The target is a dUTPase-like domain-containing protein from Tetranychus urticae: MSFIYCKCSSTPSIIAQAKDKLGYIIYSTADVKLSPNQSAIIKTGIRLKPPQSTFVQCSASPNLLNRSVFVIAPVIKNTFDDEFIIILHNFNNSVVAINAYDELALITLCRAEVSTWTHLPILENFAD

The starting binder is a nanobody (VHH): QVQLVESGGGLVQAGGSLRLSCAASGSDFSTLELGWYRQAPGKQRELVAAINSGSRTLYADSVKGRFTLSRDNAKNTVYLQMNSLKPEDTAVYYCNVHSEDDYWGQGTQVTVSS

Backbone model:
């Protein structure tokens, strides 16, 4: 199972498959400095199209998390048709410098079950 | 606008070494971000290594410690030194500007036999 990506800008982010093949790593292509509590928007210049019944999840690299820099990105579904963006936020008390070619995030293809949810009144027991 | 020519591929025994070259012509080479990519039969093309205009390098996890990428701006050339080659490294190797997706040359074949 795989997902399709394509470039949608002249300066796309670098991506490469992780060694364990459990996703793709997104790398910074520029130096970024984040002041305490500063956010930055990273426009990746790529679009992603996961297969039906799957979604793409973006998780911060361990290096950024160890420096209290968090990555926030939308869940990407098969119906998503826009540029993939990620938001970096510095929760550290000092400036954090992110250098070109630093790992930013891992994007992972995940399965989702198609589901319908049944409402039960709060006073009823769940059935097996 | 920039033309890239790969060379240096060949047949080598496992554990051996090869050095790939990527010669550029045209635009201002010193400002380019360049990468080596590879494609094995039946697989998608994957990044192997990248180098920016300041000579900072990035390596795919599968080649870290074994491959070294360098650039010579005077000769408009990047070099990929490949050591400790494994059969899994068998592929056609391509050089390209990072931002370009549509221009892939013939590449250079690297075959690693056991």
């Amino acid at each position: 199972m795989s997902f399709i990506y394509c470039k949608c800008s002249s300066t796309p982010s670098i991506i490469a498959q992780a060694k364990d093949k459990l996703g793709y790593i997104i790398y910074s292509t520029a130096d970024v400095k984040l002041s305490p509590n500063q956010s930055a928007i990273i426009k990746t210049g790529i679009r992603l199209k996961p297969p039906q019944s799957t979604f793409v999840q973006c998780s911060a690299s361990p290096n950024l998390l160890n420096r209290s820099v968090f990555v926030i990105a939308p869940v990407i579904k098969n119906t998503f048709d826009d540029e993939f963006i990620i938001i970096l936020h510095n929760f550290n008390n000092s400036v954090v410098a992110i250098n070109a070619y630093d790992e930013l995030a891992l994007i992972t293809l995940c399965r989702a079950e198609v589901s319908t949810w049944t409402h039960l009144p709060i006073l009823e027991n769940f059935a097996d | 606008q920039v033309q890239l020519v790969e060379s240096g591929g060949g047949l080598v025994q496992a554990g051996g070494s090869l050095r790939l070259s990527c010669a550029a012509s045209g635009s201002d080479f010193s400002t380019l971000e360049l990468g080596w990519y590879r494609q094995a039969p039946g697989k998608q093309r994957e990044l192997v290594a990248a180098i920016n205009s300041g000579s900072r390098t990035l390596y795919a996890d599968s080649v870290k410690g074994r491959f070294t990428l360098s650039r010579d701006n005077a000769k408009n050339t990047v070099y990929l030194q490949m050591n400790s080659l494994k059969p899994e490294d068998t592929a056609v190797y391509y050089c390209n500007v990072h931002s370009e997706d549509d221009y892939w040359g013939q590449g250079t074949q690297v075959t690693v036999s056991s």

The site combines the target's strand residues Lys7, Ala16 and Tyr27 with loop residues 8–12, Ile14, Lys19, Asp31 and 99–101. Initially, the binder's CDR3 loop meets target Lys7 and Pro12, while CDR1 and CDR2 gather around target Tyr101. Numbering is sequential along each chain, not an antibody scheme, and every change is in the binder. All structures and outcomes here are computed, and binding was never measured.

What does Glu33Leu + Ser99Val do to the starting design? It is expected to hurt badly, and no reliable pose emerges. In CDR1, leucine cannot make the hydrogen bond that Glu33 offers target Tyr101. In CDR3, valine replaces a serine that only grazes the target.

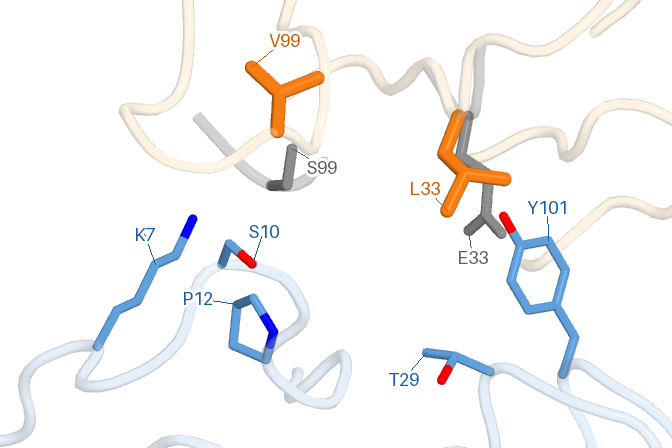
Glu33Leu + Ser99Val overlaid on the earlier pose near target Lys7, Pro12 and Tyr101, with old side chains gray, new ones orange and target residues blue. Only one of the repeated predictions is pictured each time, with dashes for its possible hydrogen bonds; the text follows the consensus of the predictions, so the two can differ.

How does His98Tyr + Asp101Trp fare in CDR3? The calculation strongly disfavors it and cannot place the binder with confidence. Both old residues engage target Lys7, His98 by a backbone hydrogen bond and Asp101 by a salt bridge. Two larger rings may crowd this patch.

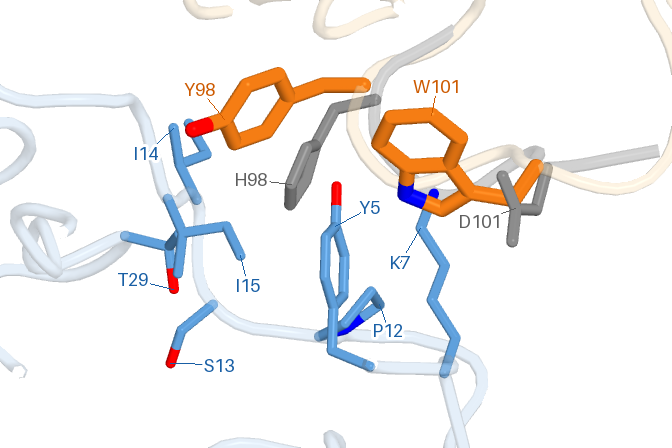
His98Tyr + Asp101Trp overlaid on the earlier pose near target Lys7, Pro12 and Ile14.

What about Glu33Ala + His98Leu? Predicted affinity is much lower, and the pose becomes uncertain. Neither new side chain can hydrogen-bond, whereas Glu33 bonds to target Tyr101 and His98 to the backbone of target Pro12. Those polar links may help orient the binder.

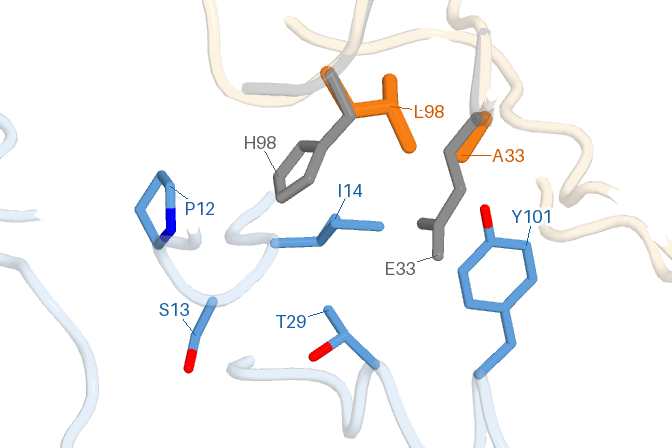
Glu33Ala + His98Leu overlaid on the earlier pose near target Pro12, Ile14 and Tyr101.

Where does Leu58Arg + Glu100Gln lead? It is predicted to destabilize the complex severely, leaving no dependable pose. Leu58 in CDR2 rests against target Tyr27 and Tyr101, where arginine's charge may be awkward to bury. Glutamine also removes a negative charge near target Lys7, with which Glu100 shares a backbone hydrogen bond.

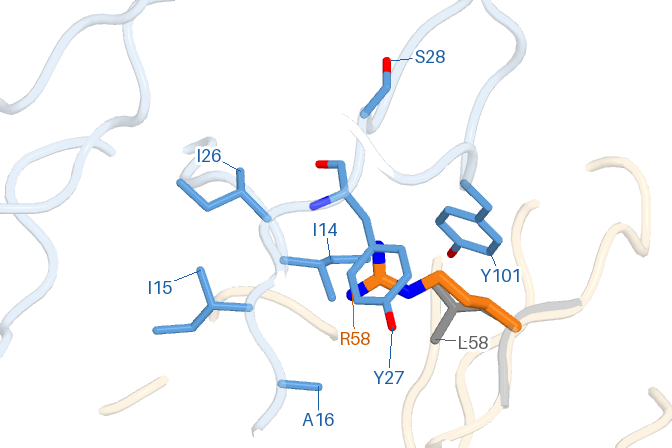
Leu58Arg overlaid on the earlier pose near target Ile14, Tyr27 and Tyr101.

What follows from Glu33Asp + Ile51Thr? This variant is inferior by the score, and its placement is unsure. Aspartate keeps the charge but may be too short to reach target Tyr101. Threonine adds polarity at a CDR2 position that scarcely meets that tyrosine.

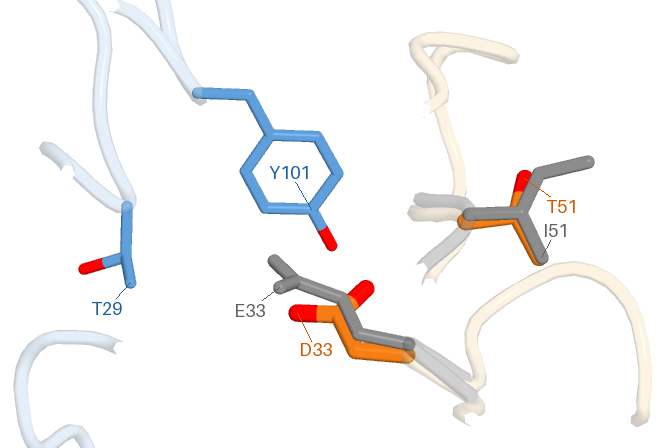
Glu33Asp + Ile51Thr with target Thr29 and Tyr101.

What is the effect of Ser99Ile + Glu100Leu? It is expected to hurt greatly, with no trustworthy pose. Ser99 makes only glancing contact, while Glu100 has its backbone hydrogen bond with target Lys7. Two greasy side chains may suit this polar edge poorly or reshape CDR3.

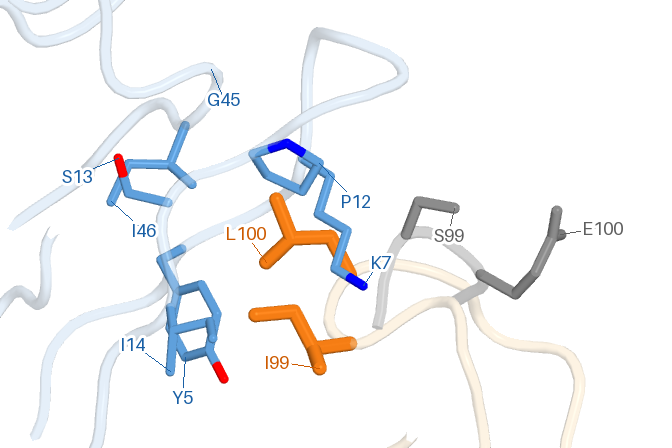
Ser99Ile + Glu100Leu overlaid on the earlier pose near target Lys7 and Pro12.

How does Ile51Val + Asp101Asn compare? Predicted affinity is much higher, making this the best design so far. Val51 still just brushes target Tyr101. Asn101 gives up the salt bridge to target Lys7 and has no lasting contact, but CDR3 adjusts: His98 trades its backbone hydrogen bond to that lysine for a side-chain one, Ser99 gains a backbone bond to it, and Glu100 meets target Ser9. The loop may simply sit better this way.

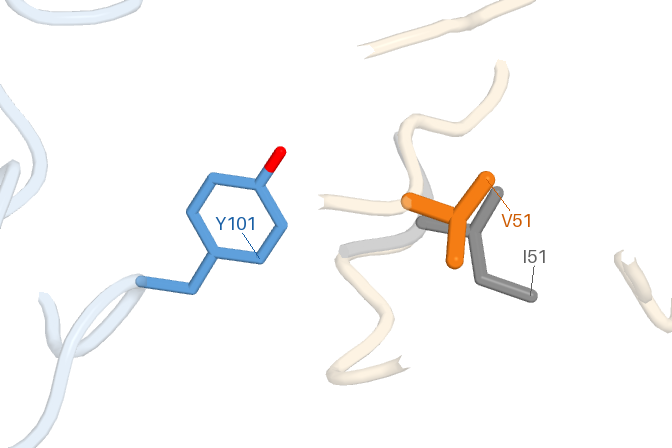
Ile51Val with target Tyr101.

Starting from that design, what does Glu33Gln + Ala50Asp + Leu58Tyr do? The calculation favors it, and all three changes are carried forward. Gln33 leaves target Tyr101 to lie against target Thr11 and hydrogen-bond to the Pro12 backbone, a partner His98 loses. Asp50 in CDR2 takes over bonding to target Tyr101 and adds contact with Ile14. Tyr58 covers target Ile14, Tyr27 and Tyr101, as leucine did. Elsewhere, binder Asp61 gains a salt bridge to target Lys19. Sharing out the polar partners differently may explain the gain, though no change is isolated.

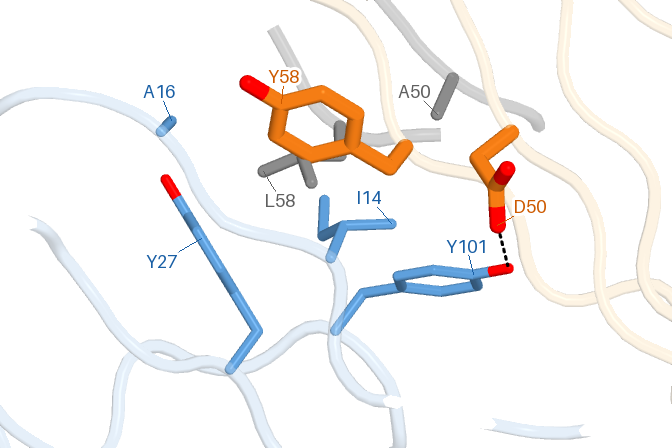
Leu58Tyr + Ala50Asp with target Ile14, Tyr27 and Tyr101.

What happens with Asp50Ser + Tyr58Ala + Asp102Gly? The complex is predicted to be strongly destabilized, with no settled pose. All three side chains shrink. Serine may not reach target Tyr101, alanine offers little surface to target Ile14 and Tyr27, and glycine removes the salt bridge that binder Asp102 now makes with target Lys7.

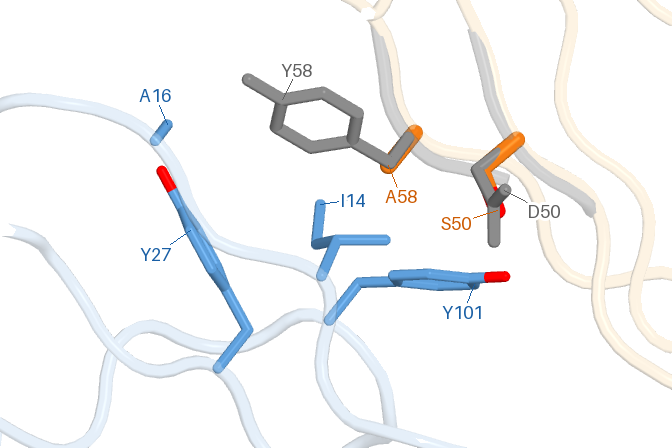
Asp50Ser + Tyr58Ala overlaid on the earlier pose near target Ile14, Tyr27 and Tyr101.

And Leu32Tyr + Val51Ile? This variant is superior by the score and becomes the best design so far. The restored Ile51 forms a backbone hydrogen bond with target Tyr101, which valine only skimmed. Position 32 in CDR1 has no steady target contact either way. Both side chains may act indirectly, by shaping the loops.

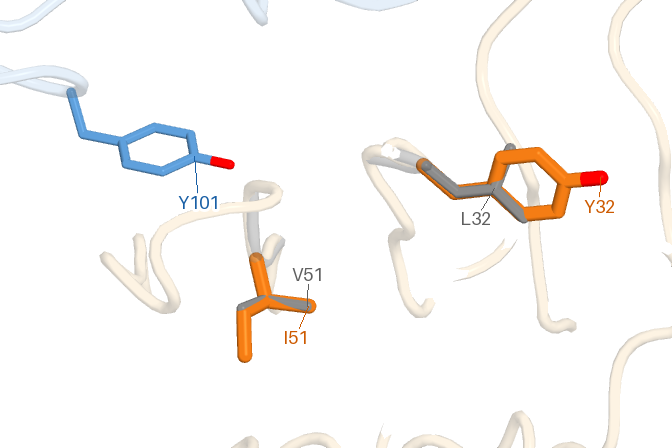
Leu32Tyr + Val51Ile with target Tyr101.

What comes of Asp50Ile + His98Tyr + Asp102Phe? Predicted affinity falls far below that of the new best, and the pose is unresolved. Isoleucine cannot keep Asp50's hydrogen bond to target Tyr101. Aromatic rings meanwhile replace two partners of target Lys7, the hydrogen-bonding His98 and the salt-bridging Asp102, plausibly weakening both anchors together.

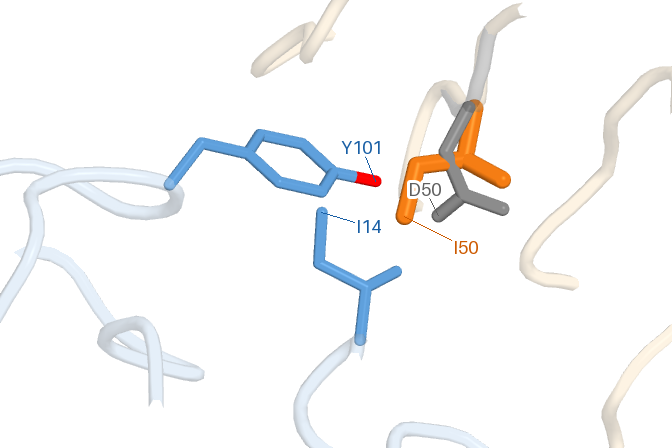
Asp50Ile overlaid on the earlier pose near target Ile14 and Tyr101.

How is Asp50Ala + Glu100Val judged? It is heavily disfavored by the calculation, which finds no convincing pose. Valine replaces a glutamate lying against target Cys8. Alanine served at position 50 earlier, but Glu33 then bonded to target Tyr101; now neither position is set to do so.

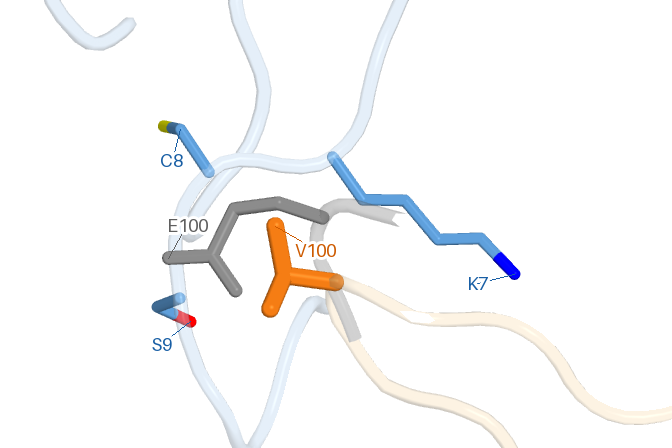
Glu100Val with target Lys7, Cys8 and Ser9.

What does Asp50Val + Arg56Met + His98Thr bring? It is expected to hurt substantially, and the binder's placement is doubtful. Valine cannot hydrogen-bond to target Tyr101, and threonine may be too short for target Lys7. Arg56 in CDR2 lies along target residues 99–101 and pairs with target Asp31; methionine is long but lacks the charge.

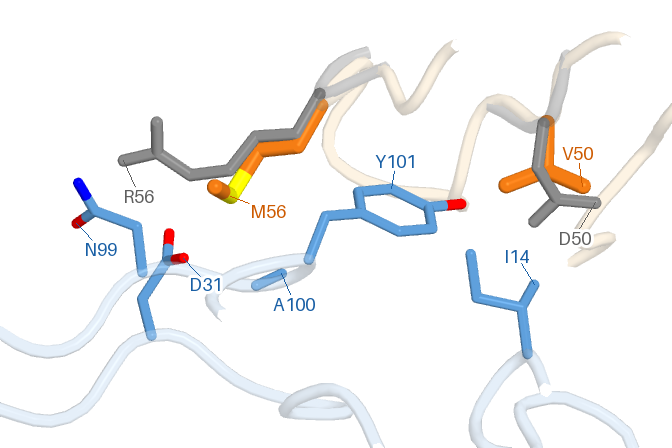
Arg56Met + Asp50Val overlaid on the earlier pose near target Asp31 and Tyr101.

Where does Asn52Tyr + Ser99Ala leave the design? It is far inferior by the score and lacks a credible pose. Asn52 in CDR2 nestles against target Tyr101 with a backbone hydrogen bond, so a large ring may not fit. Alanine removes a hydroxyl that has little contact with the target.

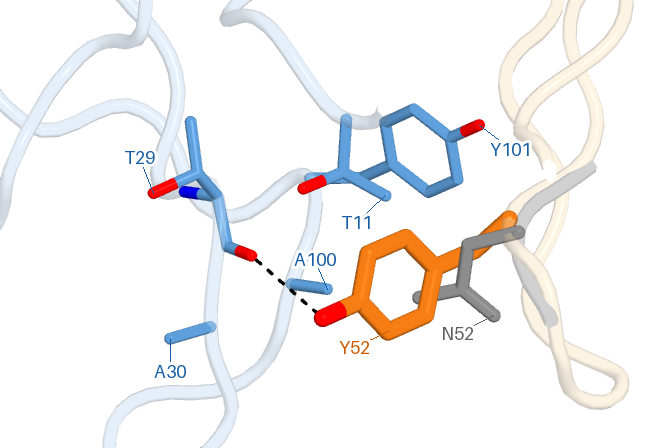
Asn52Tyr with target Thr11, Ala100 and Tyr101.

What results from Tyr58Leu + Ser99Thr? Predicted affinity drops sharply. Yet Leu58 still touches target Ile14, Tyr27 and Tyr101, and Thr99 grazes the same residues as serine. Only the contact between binder Leu47 and target Ile14 disappears, so the contacts do not account for so large a drop.

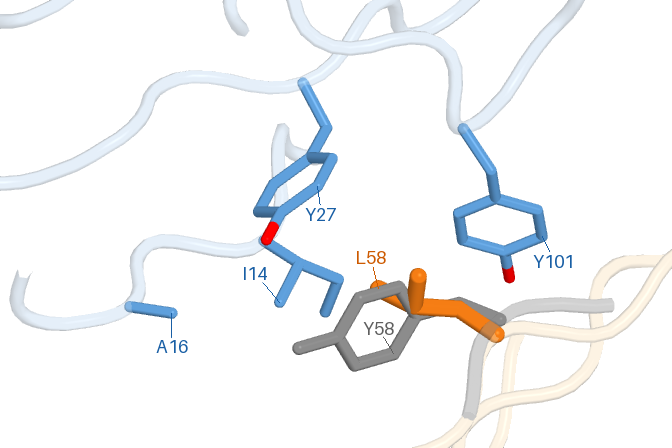
Tyr58Leu with target Ile14, Tyr27 and Tyr101.

How about Gln33Ile + Asp50Ala + Asn52Thr? This is predicted to destabilize the complex greatly, and no clear pose remains. Isoleucine and alanine cannot supply the side-chain hydrogen bonds to target Pro12 and Tyr101. Threonine's branching may also disturb the backbone bond that Asn52 makes with that tyrosine.

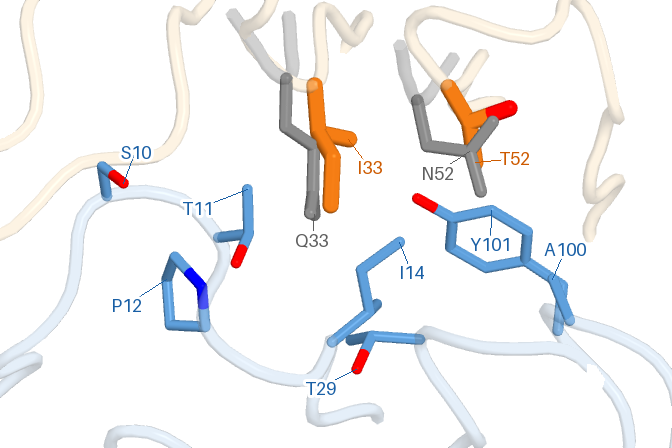
Gln33Ile + Asn52Thr with target Thr11, Pro12 and Tyr101.

What does Tyr58Phe + His98Tyr + Ser99Asn do? The calculation disfavors it. Phe58 keeps tyrosine's partners, and binder Asn99 only brushes target Ser10. Tyr98 bonds to the backbone of target Lys7 and leaves Pro12 for Cys8 and Ser9. Binder Ile51 loses its backbone bond, and Glu100 and Asp102 lose packing, suggesting a less snug fit.

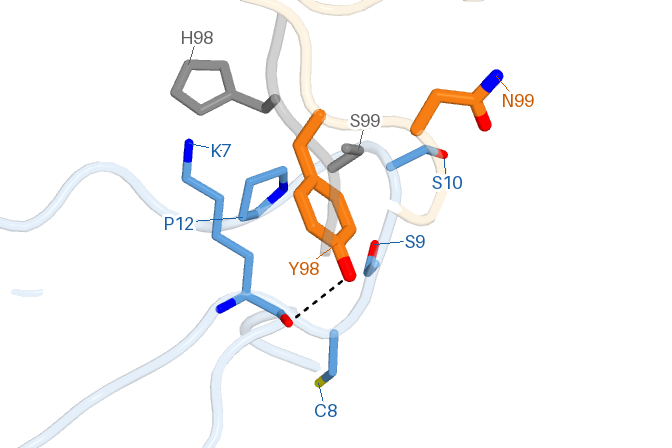
His98Tyr + Ser99Asn with target Lys7, Cys8, Ser9, Ser10 and Pro12.

How does Thr31Lys + Arg56Lys + Asn96Val fare? It is expected to hurt. Lys56 keeps the salt bridge to target Asp31 and contact with Tyr101, but no longer covers target Asn99 and Ala100, perhaps for lack of arginine's broad, flat tip. Lys31 in CDR1 hardly touches the target, and Val96 in CDR3 loses a faint contact with target Lys7. New contacts from binder Tyr32 and Gln33 to target Ser10 apparently do not compensate.

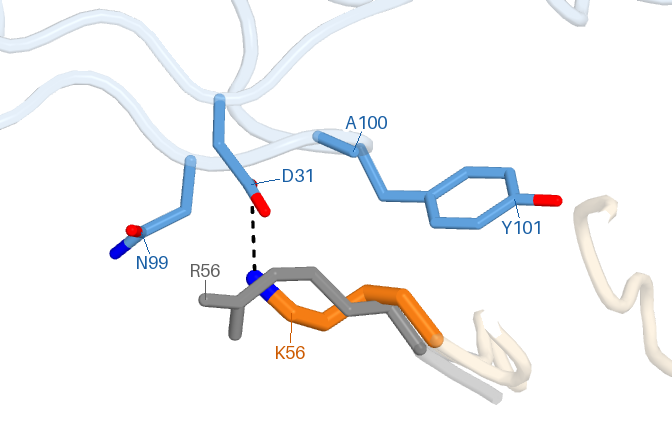
Arg56Lys with target Asp31, Asn99, Ala100 and Tyr101.

The best design overall carries Leu32Tyr + Glu33Gln + Ala50Asp + Leu58Tyr + Asp101Asn. Its predicted affinity is far higher than the start's, and its modelled interface is confident. Its sequence is: QVQLVESGGGLVQAGGSLRLSCAASGSDFSTYQLGWYRQAPGKQRELVADINSGSRTYYADSVKGRFTLSRDNAKNTVYLQMNSLKPEDTAVYYCNVHSENDYWGQGTQVTVSS

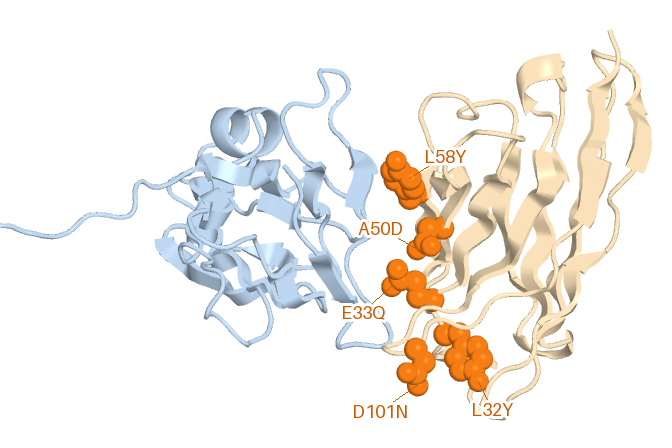
The whole final complex, with the target pale blue, the binder pale orange and side chains that differ from the start as orange spheres.

The predictions favor a binder that surrounds target Tyr101, using a hydrogen-bonding aspartate at 50, backbone bonds from Ile51 and a compact Asn52, and a tyrosine at 58 that also covers target Ile14 and Tyr27. They favor arginine at 56, lying along the target loop and pairing with its Asp31, and glutamine at 33, reaching the target's Pro12 backbone. Target Lys7 is best met by binder His98 and Asp102, with a small Ser99, Glu100 and a neutral Asn101 between them. In the framework, Leu47 against target Ile14 and Asp61 against target Lys19 complete the interface.

The calculations argue against hydrophobic replacements for the polar residues at 33, 50 and 98–100, larger rings at 52 or 98, a smaller or charged side chain at 58, and loss of the charge at 56 or 102. Because every variant combines changes, these preferences are inferred from patterns and are not established for any single position.